# Tuning a minibinder against a Nitrosomonadales antioxidant-domain protein

The target was an alkyl hydroperoxide reductase subunit C/thiol-specific antioxidant domain-containing protein from Nitrosomonadales.

Target sequence, possibly one domain of the protein: MKSGGTIIQCLFGLLLCLSSAYSSAAQIAKHFVRGSYQEIVSARVGKPFIISLWSLDCTYCHDDMVLFGKLSKKYHNLDLVLISTDTPDQMKEIARTLQKYPLKKAESWVFADSFVERLRYEVDTQWYGELPRTYFYDAQGHALALSGKLDYAQIERWIRTSKKNE

Starting minibinder, 82 residues: MTKVEYIVMLYEEVDSLYKEYLKAVKERGQEIDARLYFLHEQMESLAKLLKAGKEDINDVLAFAELYYRRFMDLLEKYEASQ

Predicted structure:
């Protein structure tokens, strides 16, 4: 006696299990190399997003991560990309650090080229390498670049304005 | 001169001028311009990249000349304001 319902139920249950497991996956830093910045920006054409350059030893970067953690909780659709200027052998510490804020859902990258100068240049030809460095991209692809510690009200105002101009 | 020798010369000039800048800033009770600090650090980084010898020398030269020009422009503005 063959039951088609039993096979279908097993496949449906398996898909739900896989879906649940994938939704809990930790954010793993991708390697930021030549071409990565264009990949990040081109994937987001027509949508507002934030790029934050940071490092593990940057004190003010951690202050910004606290603000981003709060804002990501309040604005569920906030598209935040984090690019660490550390090294790939620090990927475990990067992931552990981002969990504290928490920033589990933020896309995370780490510099993965010994020629770091050309990575910085691909991000912004006018960037001297100071951290924290933040780029606010509107839906039209215009970037506002800010260096130094951010202010919560400043970020929230930008989020609200960029949503209106989508 | 070779491109390697030229890049080293640019770094050595930036390093020498940066040391004089630090002395001047200290004597005048001024703060260090973070941009001059980072440009000096980046010139040193390019010199280390030369030692490794794995990168296209023309790319390294392009960045060395860019950072040299930026350093000299900022230093000239600083000196003109004194």
């Amino acid at each position: 006696m063959k039951s088609g319902g039993t096979i279908i139920q097993c496949l449906f249950g398996l898909l739900l299990c896989l879906s649940s497991a994938y939704s809990s996956a930790a954010q793993i830093a991708k390697h930021f190399v030549r071409g990565s910045y264009q990949e990040i920006v081109s994937a987001r054409v027509g949508k507002p997003f934030i790029i934050s350059l940071w490092s593990l030893d940057c004190t003010y970067c951690h202050d910004d991560m606290v603000l981003f953690g709060k804002l990501s909780k309040k604005y569920h659709n906030l598209d935040l990309v984090l690019i660490s200027t550390d090294t790939p052998d620090q990927m475990k510490e990067i992931a552990r650090t981002l969990q504290k804020y928490p920033l589990k859902k933020a896309e995370s990258w780490v510099f993965a080229d010994s020629f770091v100068e050309r990575l910085r240049y691909e991000v912004d030809t006018q960037w001297y390498g100071e951290l924290p460095r933040t780029y606010f991209y509107d839906a039209q692809g215009h970037a506002l670049a800010l260096s130094g510690k951010l202010d919560y009200a400043q970020i929230e105002r930008w989020i609200r304005t960029s949503k209106k101009n989508e | 001169m070779t491109k390697v020798e030229y890049i080293v010369m640019l770094y050595e000039e930036v390093d020498s001028l940066y040391k004089e800048y630090l002395k001047a800033v200290k004597e005048r009770g001024q703060e260090i311009d973070a941009r001059l600090y980072f440009l000096h650090e980046q010139m040193e980084s390019l010199a280390k990249l030369l030692k490794a010898g794995k990168e296209d020398i023309n790319d390294v030269l392009a960045f060395a000349e860019l950072y040299y020009r930026r350093f000299m422009d900022l230093l000239e503005k600083y000196e003109a304001s004194q």

The site centered on target residues Asp113 to Leu131, where a loop bearing Phe115 led into a helix carrying Glu117, Arg118, Arg120 and Tyr121, then into a loop bearing Tyr128. The binder faced it mainly with helices 2 and 3.

All structures and binding outcomes here were computed, and none were measured. Each trial made one mutation in the baseline, the best binder up to that point.

## The contact faces of helices 2 and 3

Trial 1, Q42L, replaced a helix 2 glutamine that hydrogen-bonded to the backbone of target Tyr128. In silico, it sharply lowered affinity, and it was dropped. No reliable bound arrangement emerged, perhaps because a nonpolar leucine could not satisfy the polar groups nearby.

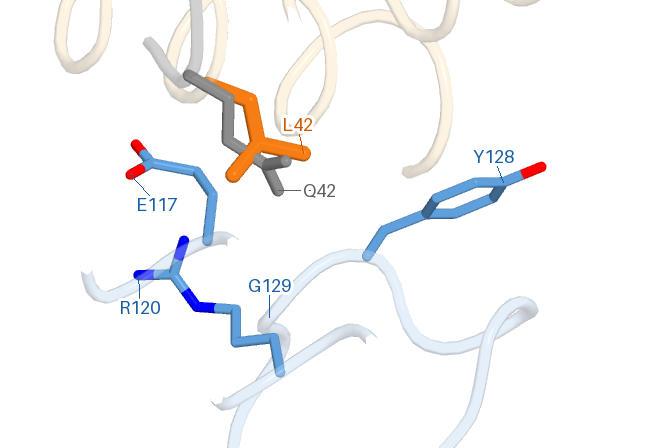
Q42L, with the old side chain in gray, the new one in orange, and target Glu117, Arg120, Tyr128 and Gly129 in blue. In every panel, a dashed line is a polar contact in that particular model; only those that persist from model to model count as bonds in the text.

Trial 2, Y67R, changed a helix 3 tyrosine that rested against target Glu117. The predicted verdict was essentially no change, so the baseline stood. Arg67 only grazed target Glu117 and Tyr121. Binder Gln42 gained contact with target Glu117 as binder Leu46 lost it, and binder Asp59 left target Phe115. The tyrosine's packing seemed dispensable.

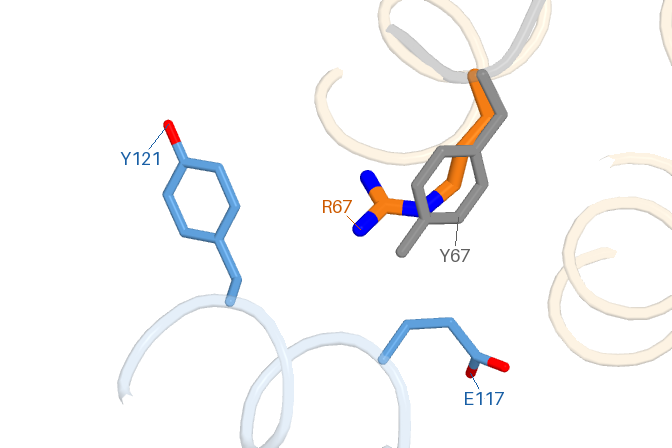
Y67R beside target Glu117 and Tyr121.

Trial 3, S45G, removed a helix 2 side chain that hydrogen-bonded to target Glu117. Computed affinity came back flat, and serine stayed. Gly45 hardly reached that glutamate, suggesting that the bond contributed little.

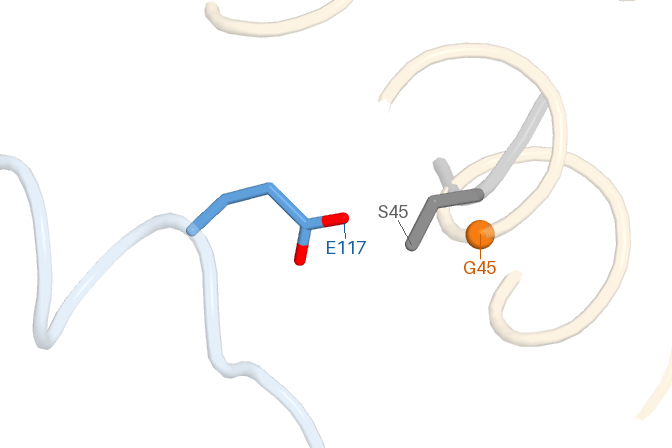
S45G beside target Glu117.

Trial 4, S45Y, exchanged the same serine and its bond for a large aromatic side chain. Modelled affinity fell, and the mutation was set aside. Tyr45 bonded to the backbone of target Ser114 and lay against target Glu117, while binder Arg35 and Glu55 gained contacts. However, binder Phe63 and Leu66 lost touch with target Arg118 and Tyr121, respectively, so accommodating the ring may have disturbed helix 3.

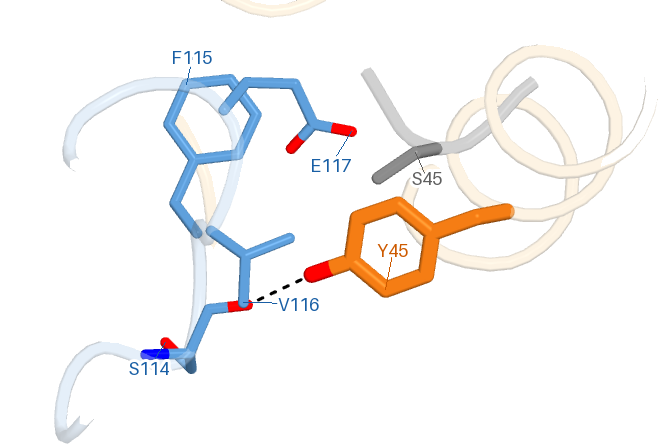
S45Y with target Ser114, Phe115, Val116 and Glu117.

Trial 5, L46P, replaced a helix 2 leucine that leaned on target Glu117. The predicted verdict was severe impairment, and leucine stayed. The complex could not be modelled with confidence. Proline lacks the backbone hydrogen needed for helical bonding and probably distorted the helix.

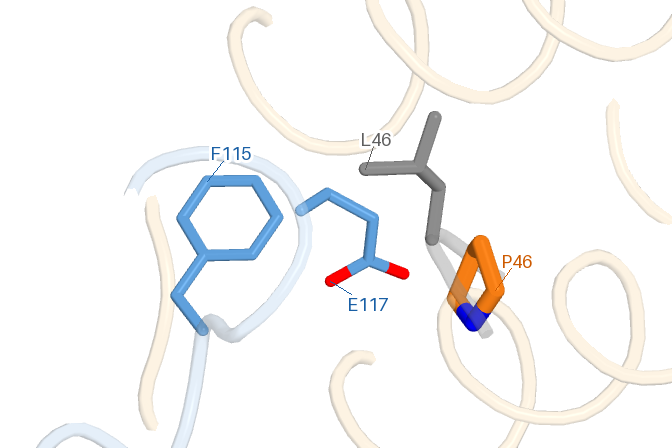
L46P near target Phe115 and Glu117.

Trial 6, L46K, put a positive charge in place of that leucine, beside target Glu117. Computed affinity went steeply down, leaving the baseline unchanged. Again there was no trustworthy placement. Despite the opposite charge nearby, this position appeared to need hydrophobic packing as well as an intact helix.

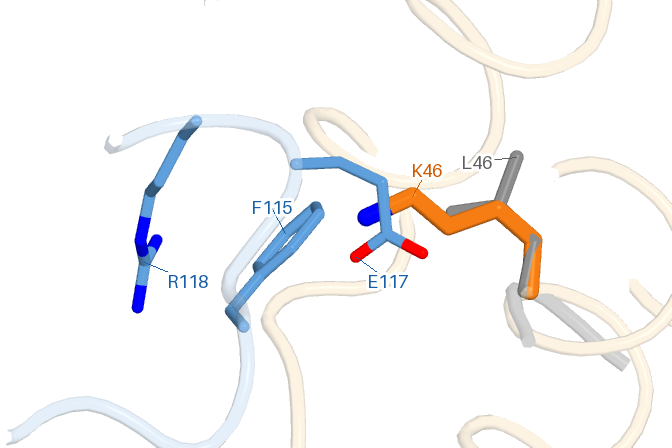
L46K laid onto the baseline's pose, with target Phe115, Glu117 and Arg118.

## Helix 3 against target Phe115 and Arg118

Trial 7, D59L, changed an aspartate that touched target Phe115. In silico, affinity was about the same, and the mutation was not kept. Leu59 met target Phe115 and Arg118, and binder Arg35 reached target Glu130. Binder Gln42 lost its bond to target Tyr128, hinting that losing this bond did not alone explain Q42L.

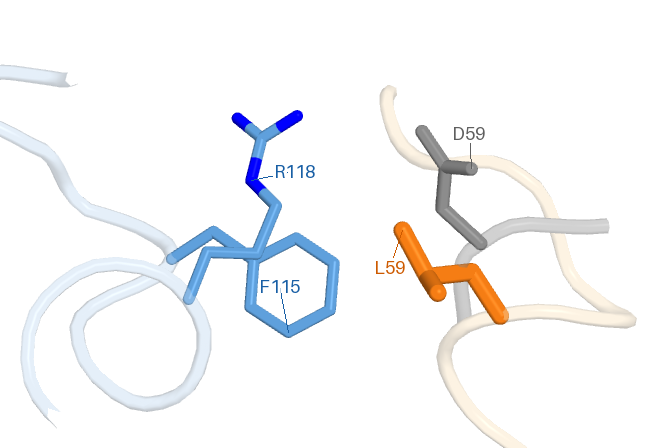
D59L beside target Phe115 and Arg118.

Trial 8, F63V, shrank a phenylalanine nestled among target Phe115, Glu117, Arg118 and Tyr121. The prediction was greatly impaired binding, and phenylalanine was retained. No convincing complex was found. Valine, which also suits helices poorly, probably left the ring's space unfilled.

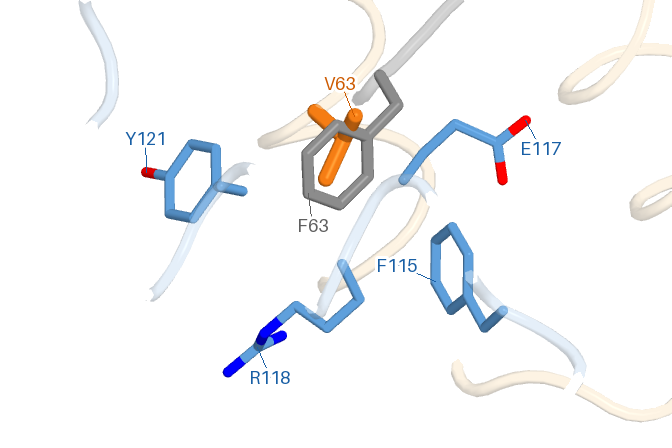
F63V among target Phe115, Glu117, Arg118 and Tyr121.

Trial 9, F63W, put a larger ring among the same target neighbors. Computed affinity dropped heavily, so the baseline held. This variant also lacked a dependable pose. Together, the two substitutions suggested a space closely fitted to phenylalanine.

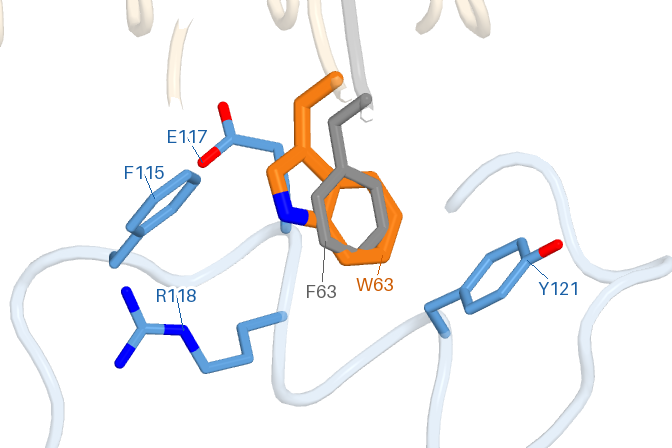
F63W among target Phe115, Glu117, Arg118 and Tyr121.

## Polar contacts around the target helix

Trial 10, S45N, substituted an amide for the serine hydroxyl that bonded to target Glu117. In silico, it raised affinity, and this variant became the baseline. Asn45 bonded to and packed against that glutamate while also bonding to the backbone of target Ser114. Binder Gln42 gained a bond to target Arg120, and binder Arg35 touched target Glu130. Asparagine may have bridged its two partners without tyrosine's disruptive bulk.

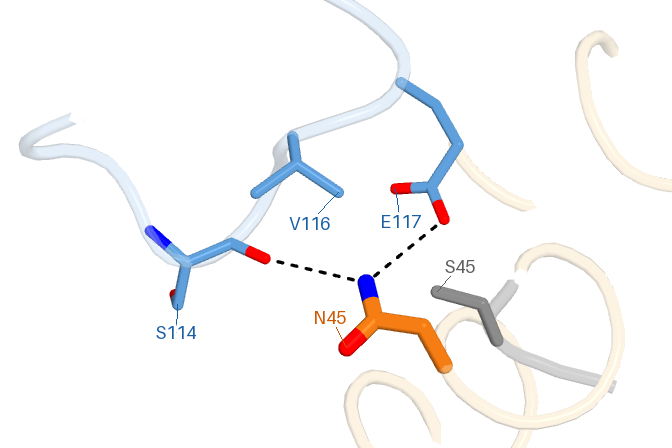
S45N with target Ser114, Val116 and Glu117.

Trial 11, D59S, shortened an aspartate that now formed a salt bridge with target Arg118 besides touching target Phe115. The predicted verdict was no appreciable change, and aspartate stayed. Ser59 still met target Phe115, although binder Leu46 no longer did. The salt bridge seemed to add little, as is common where water competes for charged groups.

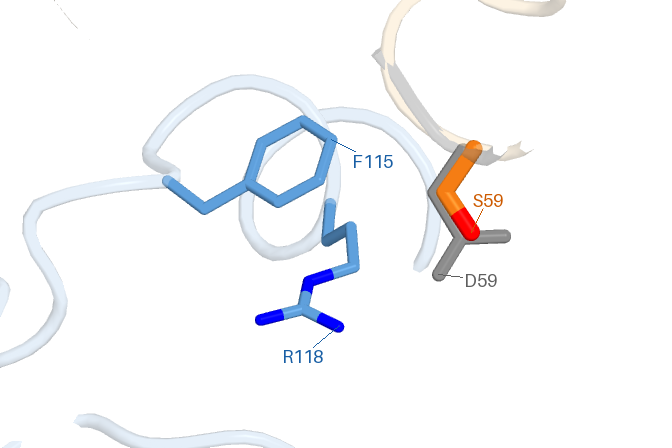
D59S beside target Phe115 and Arg118.

Trial 12, Q42S, shortened a glutamine that lay against target Arg120 and bonded to both it and the backbone of target Tyr128. Computed affinity went up substantially, making S45N+Q42S the baseline. Ser42 kept the bond to target Arg120, gave up the backbone bond and settled against target Glu117. A small polar residue probably fitted more easily between the two charged side chains.

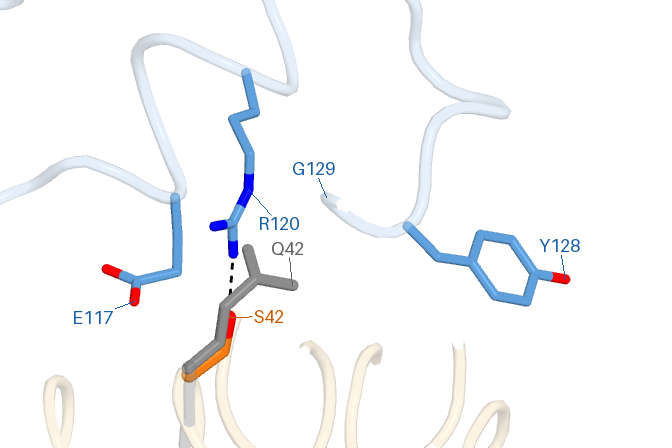
Q42S with target Glu117, Arg120, Tyr128 and Gly129.

## Along the target's flanking loops

Trial 13, R35H, replaced a helix 2 arginine lying across target Tyr128 and Glu130. Modelled affinity hardly moved, and arginine stayed. His35 touched only the tyrosine, while binder Phe38 traded target Leu131 for Tyr128. Arginine's extra reach appeared unnecessary.

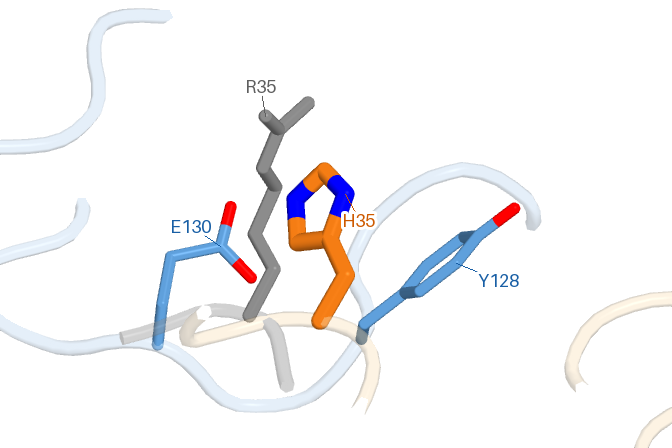
R35H beside target Tyr128 and Glu130.

Trial 14, E55H, changed a binder loop glutamate that touched target Phe115 and paired with target Arg118, but sat near the like-charged target Asp113. The predicted verdict was roughly unchanged binding, so the baseline stood. His55 kept the phenylalanine contact and bonded to target Ser114, while contacts around the target's Tyr128 loop shifted. Relief from repulsion and the new bond may have offset the lost salt bridge.

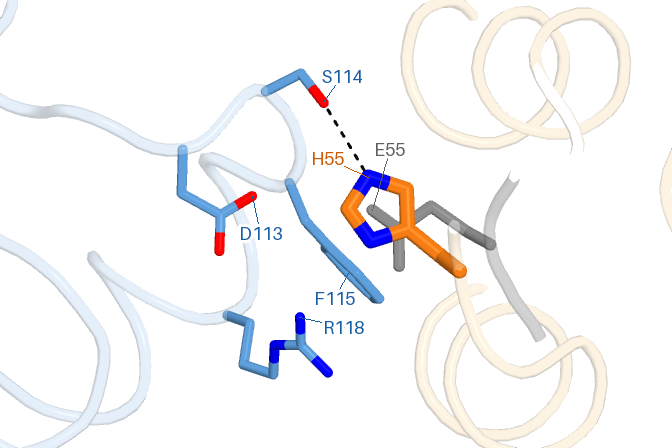
E55H with target Asp113, Ser114, Phe115 and Arg118.

## Helix 2 across the site

Trial 15, S42K, replaced the serine touching target Glu117 and bonding to target Arg120. Computed affinity went sharply down, and serine was retained. Lys42 formed a salt bridge with target Glu117 and a backbone bond to target Tyr128, but approached the positive target Arg120. Binder Asn45 also lost its bond to target Ser114. Repulsion and crowding likely outweighed the added contacts.

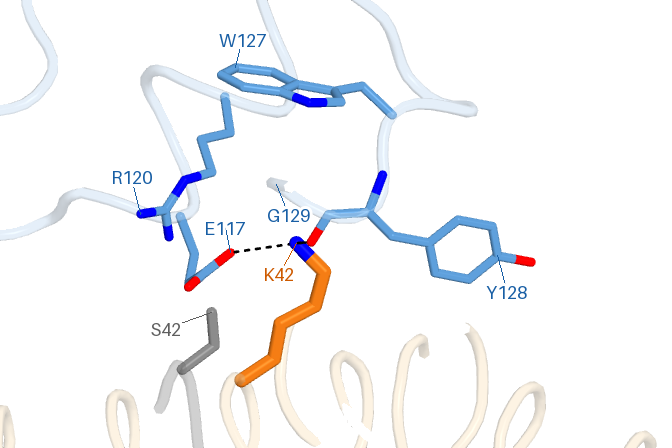
S42K with target Glu117, Arg120, Trp127, Tyr128 and Gly129.

Trial 16, F38A, removed a ring that covered target Gly129, Glu130 and Leu131. In silico, affinity rose, and the mutation joined the baseline. Ala38 touched only the glycine, but binder Ala34 now reached target Glu130, and binder Ser42 gained a bond to target Glu117. Less bulk may have let helix 2 sit more snugly.

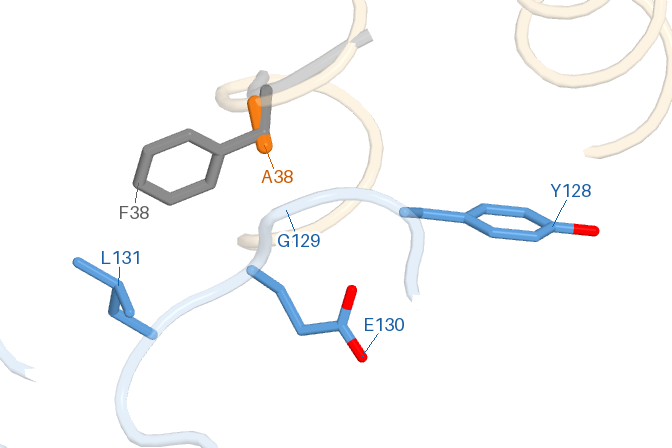
F38A with target Tyr128, Gly129, Glu130 and Leu131.

Trial 17, N45S, restored serine where asparagine bonded to target Ser114 and Glu117. The predicted verdict was little or no change, and asparagine stayed. Ser45 bonded only to the glutamate, and binder Ser42 lost its own bond to that residue. The contacts did not explain why these losses were tolerated; asparagine's earlier advantage may have depended on the original residues at binder positions 38 and 42.

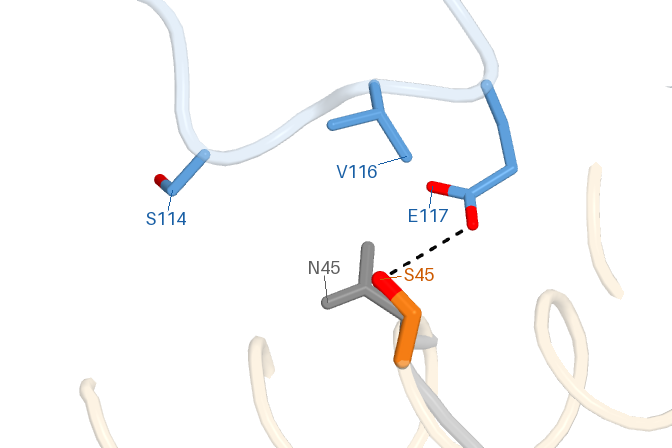
N45S with target Ser114, Val116 and Glu117.

## The whole interface

The best design was F38A+Q42S+S45N, which had a confidently modelled interface and was predicted to bind far better than the start.

Final sequence: MTKVEYIVMLYEEVDSLYKEYLKAVKERGQEIDARLYALHESMENLAKLLKAGKEDINDVLAFAELYYRRFMDLLEKYEASQ

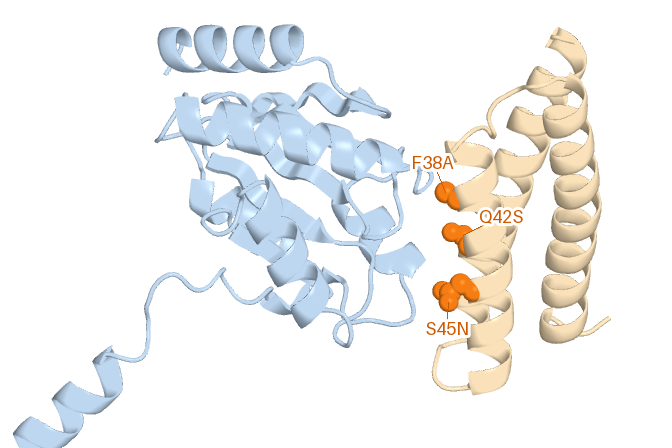
The final complex, with the target in pale blue, the binder in pale orange, and side chains that differ from the start as orange spheres.

Against this target, the predictions favored two hydrophobic binder anchors: Phe63 among target Phe115, Glu117, Arg118 and Tyr121, and Leu46 beside target Phe115 and Glu117. They also favored small side chains along helix 2, above all a polar serine at binder position 42 between target Glu117 and Arg120, and also alanine at 38 against target Gly129. Binder position 45 suited a compact residue, with asparagine and serine about equal in the final setting. Binder positions 35, 55, 59 and 67 tolerated the substitutions tried.

The predictions disfavored resizing the binder's ring at 63, proline or lysine at 46, leucine or lysine at 42, and bulky aromatics at 38 or 45. Overall, side chains that fitted the available space appeared to matter more than added bonds.